# Mutating a nanobody against a putative quinol monooxygenase

The target was a putative quinol monooxygenase from Ilumatobacter.

Target sequence: MSKVSVIAKITANEGQRSDMIAAMGTMMEHVEANEPDTLKYILMEDGQDDDVVWMYEEYTDDEAFQAHGTSDTMKELGAALRPYAAGRPQVIVCNPVRGKGL

Starting nanobody, numbered sequentially rather than by an antibody scheme: QVQLQESGGGLVMTGGSLRLSCAVSGRTIIRLEMAWFRQAPGKEREFVSGMVVVFGLTYSADSVKDRFTISRDKTKNTVYLQMNSLKPEDTAVYYCAAADELSFGENVGPEDYAYWGQGTQVTVSS

Co-folded model of the target and the binder:
Amino acid sequence: MSKVSVIAKITANEGQRSDMIAAMGTMMEHVEANEPDTLKYILMEDGQDDDVVWMYEEYTDDEAFQAHGTSDTMKELGAALRPYAAGRPQVIVCNPVRGKGL
Amino acid sequence: QVQLQESGGGLVMTGGSLRLSCAVSGRTIIRLEMAWFRQAPGKEREFVSGMVVVFGLTYSADSVKDRFTISRDKTKNTVYLQMNSLKPEDTAVYYCAAADELSFGENVGPEDYAYWGQGTQVTVSS
């Protein structure tokens, strides 16, 4: 089985990054409680651009990634973020090759 | 080496239906943004319908949104285009396309897609 890494960039409307982060709270709690195959789910603020949030995610395999992506909670997250998002997220799916922490 | 293979094209009467298939090898479709494009003779290739497969999020051109539906079968690593209420204006070569970066289909140009099938002809007769 091959792990899946995901890097996502989400841009908030000017002045609304903290609101967007707060809106992500339900998904963060859901992943912690219900998704044992979501191995990493890390919400980060961009250090230079005050409008930008990053996600770093890691999944056991493709099936775990899809289960996260099609969950009812993920659909609710999309709706909850819409008022604060300045555009669509950029999502890059990777195969981890090697490294510390894998 | 991601490879896309369309099938299901053919001749159909106005008002009829067809289902196109795009079988993908070399990559699981859940890692891809998938789209259908079409090209009529003398015209530029135009966006028809797309999907961010992992999320099941679909979007379609206004001209087809009430008649065409994109769907997926993860087990067969295949996406489909169900085309209903076909019109002569739908006559074109239909292409399946895929992108590694999930852009959520806001960019509907062919240049945003790295992988392409060879196309399947759909002809709608009066």
């Amino acid at each position: 089985m091959s792990k899946v890494s995901v890097i996502a960039k989400i841009t908030a409307n000017e002045g609304q990054r903290s609101d967007m982060i707060a809106a992500m709270g339900t998904m963060m709690e859901h992943v912690e409680a219900n998704e044992p195959d979501t191995l990493k789910y890390i919400l980060m603020e961009d250090g230079q651009d005050d409008d930008v949030v990053w996600m770093y995610e890691e999944y056991t395999d493709d099936e775990a990634f899809q289960a996260h992506g099609t969950s009812d909670t993920m659909k609710e997250l999309g709706a909850a973020l819409r008022p604060y998002a300045a555009g669509r997220p950029q999502v890059i799916v990777c195969n981890p090759v090697r490294g510390k922490g894998l | 080496q991601v490879q896309l293979q369309e099938s299901g094209g053919g001749l159909v009467m106005t008002g009829g239906s067809l289902r196109l298939s795009c079988a993908v090898s070399g990559r699981t479709i859940i890692r891809l943004e998938m789209a259908w494009f079409r090209q009529a003779p003398g015209k530029e290739r135009e966006f028809v319908s797309g999907m961010v497969v992992v999320f099941g999020l679909t979007y379609s051109a206004d001209s087809v949104k009430d008649r065409f539906t994109i769907s997926r079968d993860k087990t067969k690593n295949t996406v489909y285009l169900q085309m209903n209420s076909l019109k002569p204006e739908d006559t074109a070569v239909y292409y399946c396309a895929a992108a590694d970066e999930l852009s959520f289909g806001e960019n509907v140009g062919p240049e945003d897609y790295a992988y392409w099938g060879q196309g399947t002809q759909v002809t709608v007769s009066s």

All structures and binding effects described here were computed, and none was measured.

## Mutant 1: E106F

Glu106, in the nanobody's CDR3, became phenylalanine. Its contacts were unknown because the starting design could not be placed reliably on the target. The mutation was predicted to be tolerated, without benefit, and the starting design remained the incumbent, the best design so far. Trading a charge for an aromatic ring left the placement uncertain.

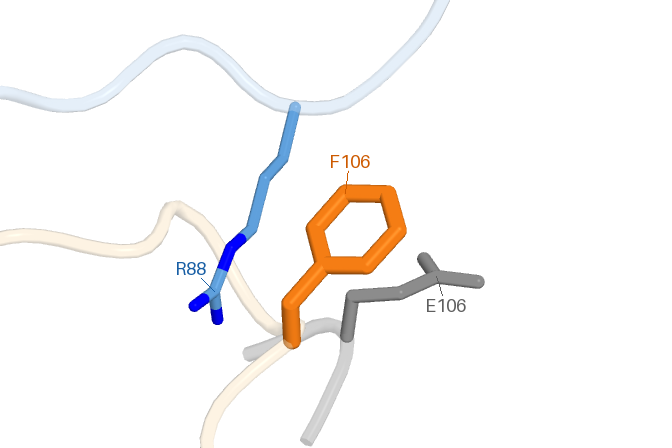
E106F near target Arg88, with the old side chain gray, the new one orange and target residues blue. Here and below, any dashes link polar atoms that lie close in one sampled model; the text follows the consensus of the predictions, so the two can differ.

## Mutant 2: L102P

Proline replaced CDR3 Leu102, which had no assignable partner. The mutant underperformed in silico and was dropped. It had no dependable pose either, though proline's rigidity and missing backbone NH may have suited the loop poorly.

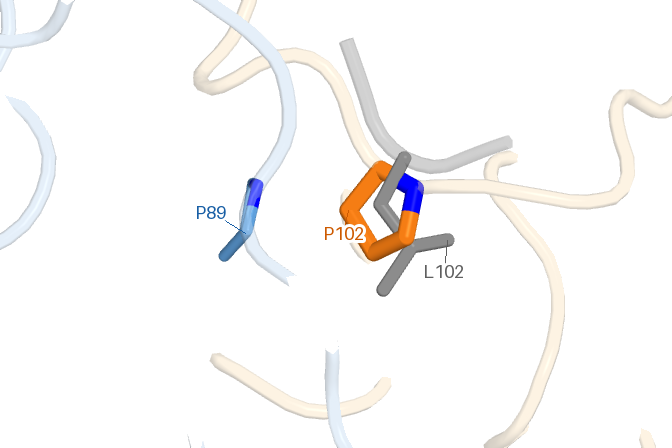
L102P beside target Pro89, with the old binder laid onto the new pose.

## Mutant 3: R31H

In CDR1, Arg31, whose contacts were likewise undefined, became histidine. By the model, this mutant was less likely to bind than the incumbent. Its placement stayed unresolved, leaving no contacts to explain the decline.

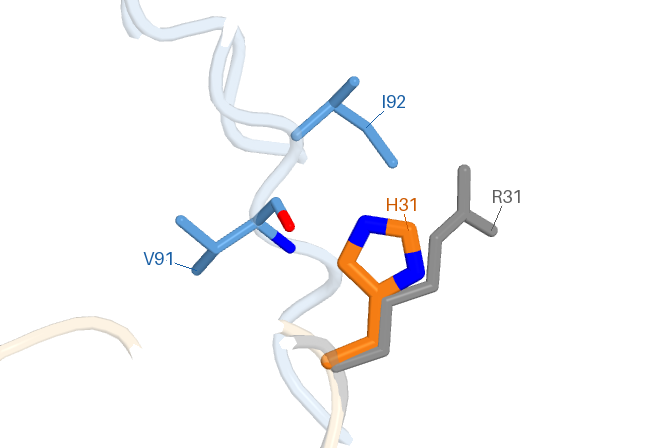
R31H near target Val91 and Ile92, with the old binder superimposed on the new pose.

## Mutant 4: L102I and F104E

Two CDR3 residues without established contacts changed together, Leu102 to isoleucine and Phe104 to glutamate. The pair scored below the incumbent. No trustworthy complex emerged, and the effects of altered branching and added charge could not be separated.

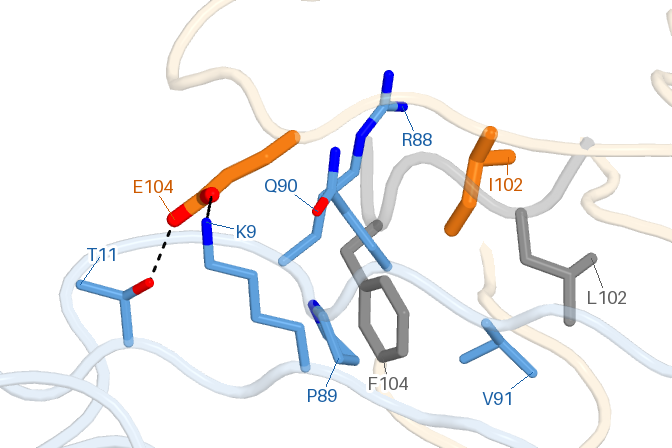
L102I and F104E with target Lys9, Thr11 and Arg88 through Val91, the old binder overlaid on the new pose.

## Mutant 5: R31V

Nanobody Arg31, still without a known partner, was shortened to valine. The result was a poorer predicted binder, and the starting design stayed. With neither reliably positioned, the cause was unclear.

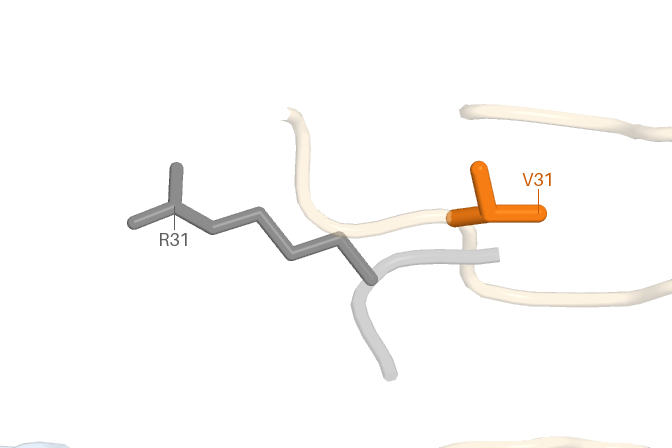
R31V, with the old binder laid onto the new pose and no target residue near enough to draw.

## Mutant 6: G56D

Aspartate replaced CDR2 Gly56, for which no contacts could be assigned. This mutant was far more likely to bind, by the model, and became the incumbent.

The nanobody now adopted a credible pose, although Asp56 only grazed target Thr70. So slight a contact hardly explained the gain. Replacing a flexible glycine may instead have steadied CDR2 in a shape that suited the target.

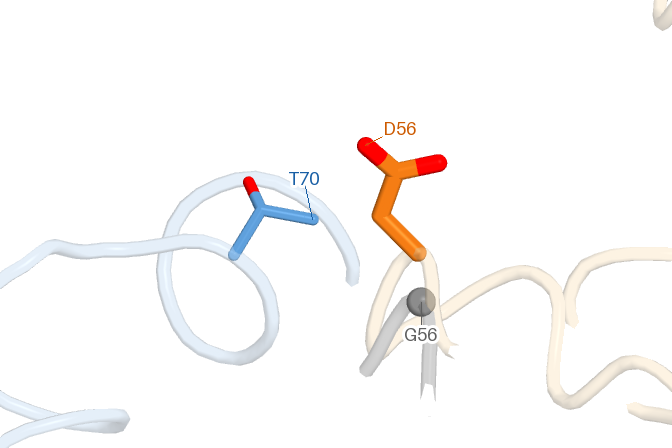
G56D beside target Thr70.

## Mutant 7: F55Y and F104L

CDR2 Phe55, which rested against target Gly69, became tyrosine. CDR3 Phe104, which touched target Met74, Pro89 and Val91, became leucine. The mutant scored about level with the incumbent and was not kept.

Tyr55 reached target Gly69 and Met74, while the smaller Leu104 retained only Pro89. Nanobody Ile30 and Asp56 settled against target Gln66 and Thr70, respectively, but nanobody Val53 lost its backbone hydrogen bond to Gln66. Gains and losses may have cancelled.

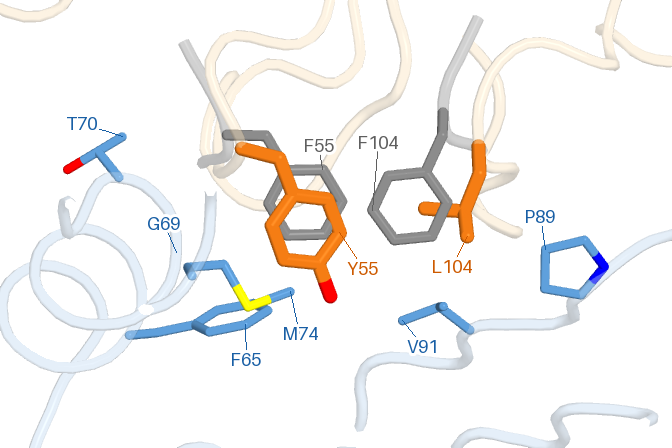
F55Y and F104L among target Phe65, Gly69, Thr70, Met74, Pro89 and Val91.

## Mutant 8: L102M

Methionine replaced CDR3 Leu102, which had touched target strand residues Val91 and Val93 and shared a backbone-to-backbone hydrogen bond with Val91. The mutation was predicted to be neutral, so leucine stayed.

Met102 still touched Val91 but lost the other interactions. Nanobody Glu106 let go of target Arg88, and Phe104 of target Met74, while nanobody Ile30, Phe55 and Asp56 gained contacts. Closer packing by CDR1 and CDR2 possibly offset a looser CDR3.

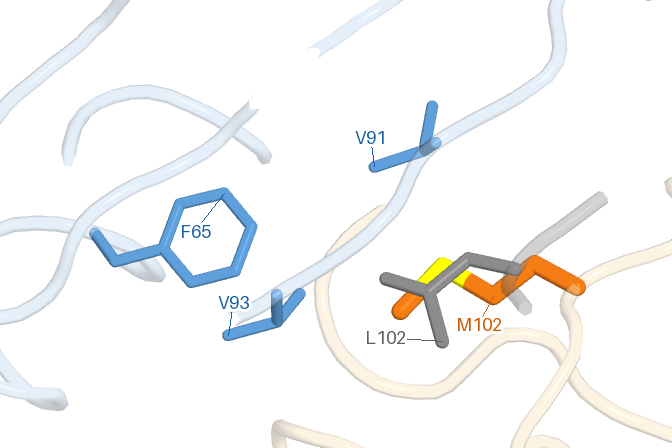
L102M with target Phe65, Val91 and Val93.

## Mutant 9: S103R

CDR3 Ser103, which had no persistent contact with the target, became arginine. The mutant outperformed the incumbent in silico, and S103R was carried forward alongside G56D.

Arg103 lay against target Gln90, suggesting that its long side chain reached strand surface that serine could not. Nanobody Ile30, Phe55 and Asp56 also gained contacts with target Gln66, Met74 and Thr70, respectively, while nanobody Val53, Leu102 and Phe104 gave some up, so the benefit may not have been wholly local.

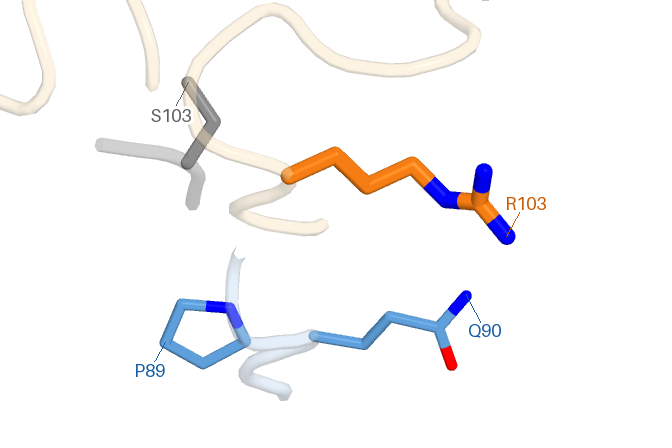
S103R next to target Pro89 and Gln90.

## Mutant 10: T28S and F55Y

CDR1 Thr28, which just brushed target Asp62, became serine, and CDR2 Phe55, lying against target Gly69 and Met74, became tyrosine. The mutant was about as likely to bind as the incumbent, by the model, and was set aside.

Both new residues kept their predecessors' contacts, as might be expected of conservative changes, although nanobody Ile30 parted from target Gln66.

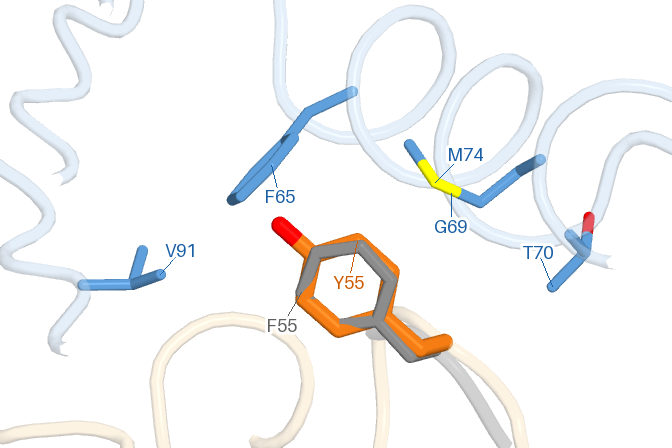
F55Y among target Phe65, Gly69, Thr70, Met74 and Val91.

## Mutant 11: I30L and R31H

In CDR1, Ile30 became leucine and Arg31 became histidine. Ile30 had touched target Gln66. Arg31 had formed a salt bridge with target Asp62, hydrogen-bonded to Asn95 and leaned on Val4 and Val93. The pair was predicted to be advantageous and joined G56D and S103R in the incumbent.

Leu30 now met target Asp62, and His31 hydrogen-bonded to that aspartate while retaining Val93. In CDR2, Val54 gained a backbone hydrogen bond to target Gln66, and Phe55 added target Phe65 and Gln66 while leaving Met74. Nanobody Asp56 lost its packing against target Thr70, and nanobody Lys74 its hydrogen bond to Gln66.

A more compact CDR1 may have seated CDR2 better on the target helix. R31H alone had underperformed in the starting design, so the gain could have come from Leu30, the pairing or the changed background.

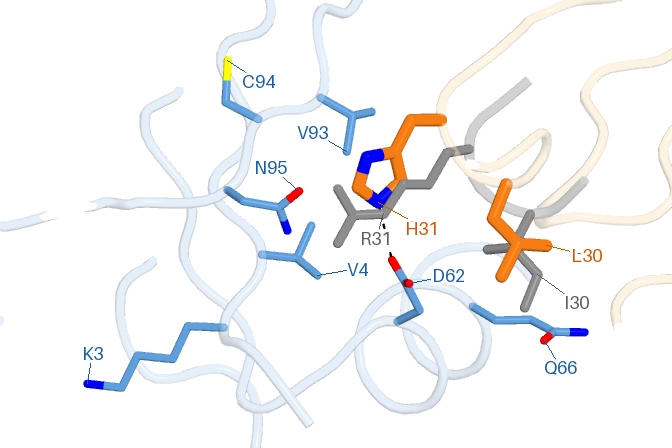
I30L and R31H with target Lys3, Val4, Asp62, Gln66, Val93, Cys94 and Asn95.

## Mutant 12: F55Y

Nanobody Phe55, now covering target helix residues Phe65, Gln66, Gly69 and Thr70, became tyrosine. The mutant scored below the incumbent.

Tyr55 touched only target Gly69 and Met74. Target Gln66 traded its hydrogen bond with the nanobody's Val54 backbone for one with nanobody Lys74. The added hydroxyl probably displaced the ring from its seat on the helix. That would also fit the earlier tolerance of tyrosine, when Phe55 had not yet occupied this seat.

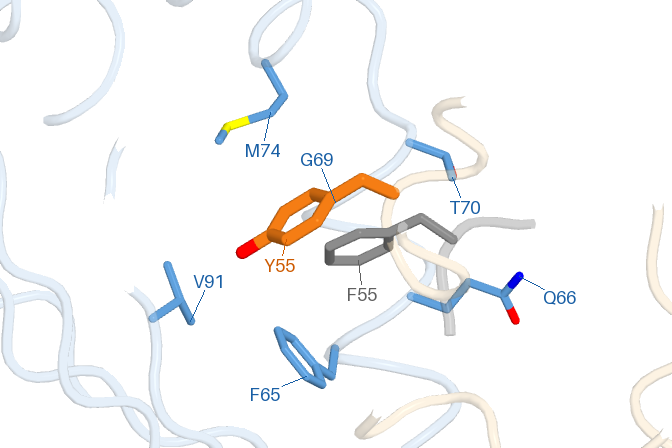
F55Y with target Phe65, Gln66, Gly69, Thr70, Met74 and Val91.

## Mutant 13: E101I

Isoleucine replaced CDR3 Glu101, which had lain against target Gln90 and hydrogen-bonded to it. The mutation was predicted to be severely damaging.

The nanobody could no longer be placed with confidence. An isoleucine side chain cannot accept a hydrogen bond from glutamine, so a polar anchor may have been lost, and its branching could also have distorted the loop.

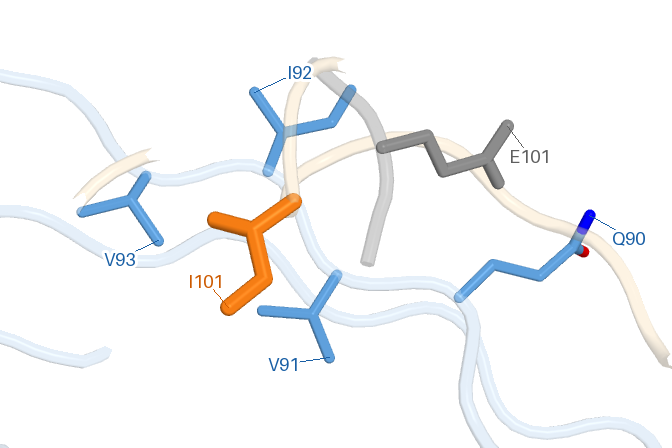
E101I near target Gln90, Val91, Ile92 and Val93, with the mutant laid onto the earlier design's pose.

## Mutant 14: F55Y and F104L

Nanobody Phe55, on target Phe65, Gln66, Gly69 and Thr70, became tyrosine, while nanobody Phe104, on target Arg88, Pro89 and Val91, became leucine. This combination underperformed the incumbent in silico.

Tyr55 again shifted to target Gly69 and Met74, and nanobody Val54 lost its bond to Gln66. Leu104 kept target Arg88 and Pro89, adding a backbone hydrogen bond to Arg88, but missed Val91. Since F55Y alone had been unfavorable, the decline could not be pinned on leucine.

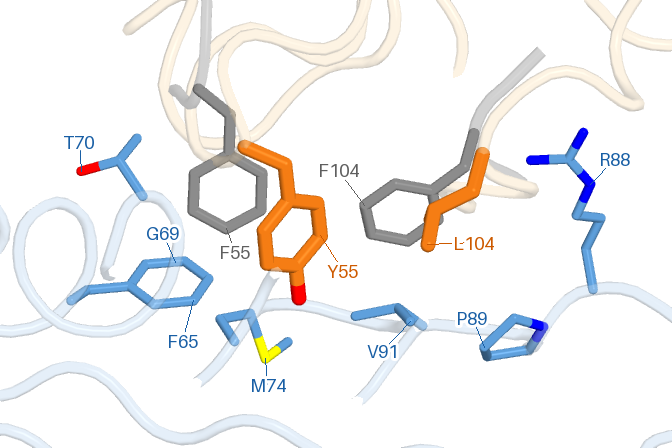
F55Y and F104L among target Phe65, Gly69, Thr70, Met74, Arg88, Pro89 and Val91.

## Mutant 15: L102S

Serine replaced CDR3 Leu102, which had held target Val91 through packing and a backbone hydrogen bond. The mutant was a much poorer predicted binder.

Ser102 kept the backbone bond and touched target Gln90 and Val91, but the nanobody sat differently. Given the earlier tolerance of methionine, a sizeable nonpolar side chain seemed to help orient CDR3 against the valine.

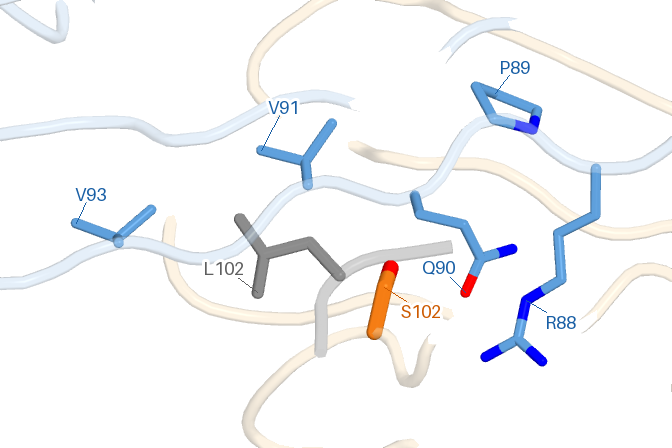
L102S with target Arg88, Pro89, Gln90, Val91 and Val93.

## Mutant 16: H31S

CDR1 His31, hydrogen-bonded to target Asp62 and touching Val93, became serine. The mutant scored far below the incumbent.

Ser31 retained target Val93, which nanobody Leu102 now also touched, but the bond to Asp62 disappeared. Serine was probably too short to link the target's helix and strand.

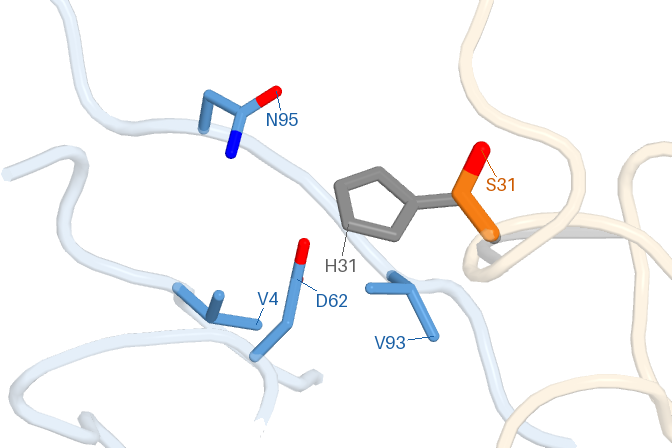
H31S near target Val4, Asp62, Val93 and Asn95.

## Mutant 17: E101I and F104L

In CDR3, isoleucine replaced Glu101, the hydrogen-bond partner of target Gln90, and leucine replaced Phe104, which had spanned target Arg88, Pro89 and Val91. By the model, binding became far less likely.

No reliable pose remained. E101I alone had done the same, so it was probably sufficient cause, and F104L offered no rescue.

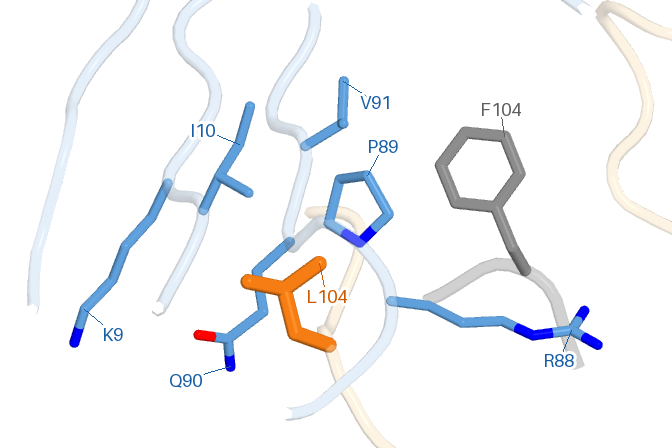
F104L near target Lys9, Ile10 and Arg88 through Val91, with the mutant overlaid on the earlier design's pose.

## Mutant 18: R103Q

CDR3 Arg103, resting against target Gln90, became glutamine. The mutation was predicted to be damaging, and arginine stayed.

Gln103 lost that contact and only skimmed target Arg88 and Pro89, although nanobody Leu102 gained target Val93. Like the original serine, glutamine apparently lacked the reach or shape to cover Gln90.

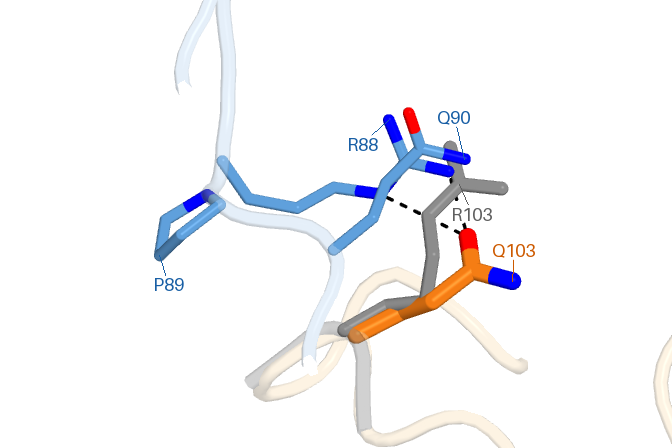
R103Q beside target Arg88, Pro89 and Gln90.

## Mutant 19: H31Q

Glutamine replaced nanobody His31, which had bridged target Asp62 and Val93. The mutant underperformed in silico, leaving the incumbent in place.

Gln31 kept target Val93, joined there by nanobody Leu102, but hydrogen-bonded to target Asn95 instead of Asp62. That substitute bond may explain why glutamine cost less than serine.

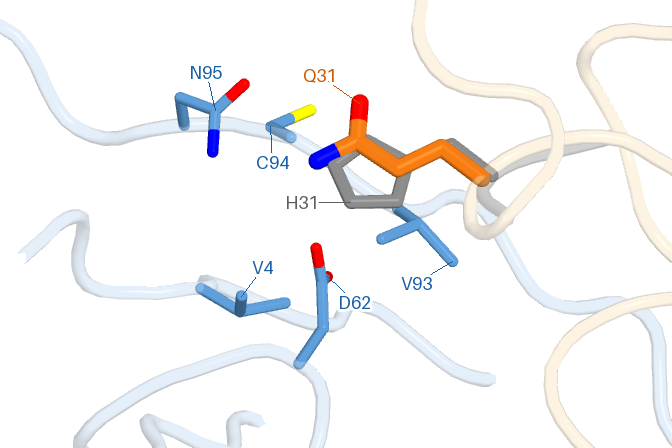
H31Q with target Val4, Asp62, Val93, Cys94 and Asn95.

## I30L, R31H, G56D and S103R together

Mutant 11 was the best design overall, and a far better predicted binder than the starting nanobody, with a confidently modelled interface.

Final sequence: QVQLQESGGGLVMTGGSLRLSCAVSGRTILHLEMAWFRQAPGKEREFVSGMVVVFDLTYSADSVKDRFTISRDKTKNTVYLQMNSLKPEDTAVYYCAAADELRFGENVGPEDYAYWGQGTQVTVSS

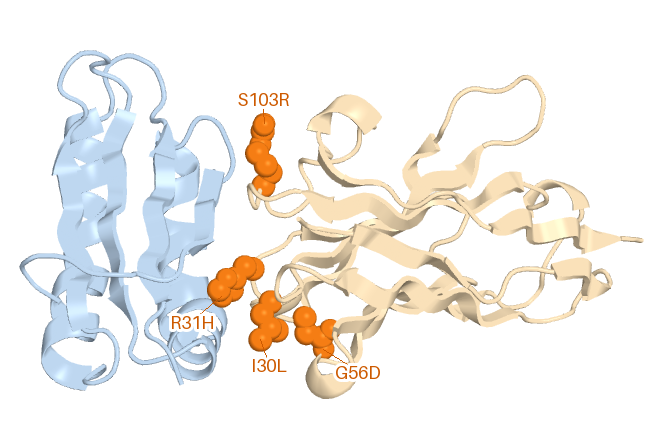
The whole final complex, with the target pale blue, the nanobody pale orange and side chains that differ from the start as orange spheres.

The predictions favored a binder that engaged both the target helix from Asp62 to Thr70 and the loop and strand from Arg88 to Val93.

CDR3 carried the strand side. It did best with a hydrogen-bonding Glu101 and a long Arg103 at target Gln90, and a bulky, nonpolar Leu102 whose backbone paired with target Val91. Nanobody Phe104 covered target Arg88, Pro89 and Val91, and Glu106 hydrogen-bonded to the target's Arg88 backbone, though neither was mutated alone in this pose.

On the helix side, the model favored nonpolar nanobody Val54 and Phe55 against target Phe65 and Gln66, with the Val54 backbone bonded to Gln66. In CDR1, Leu30 touched target Asp62, and position 31 appeared to need a side chain able to hydrogen-bond to that aspartate while touching Val93. Aspartate was strongly preferred over glycine at nanobody position 56, despite little direct contact.

In this arrangement, the predictions argued against isoleucine at binder position 101, serine at 102, shorter side chains at 103, serine or glutamine at 31, and a hydroxyl on the ring at 55.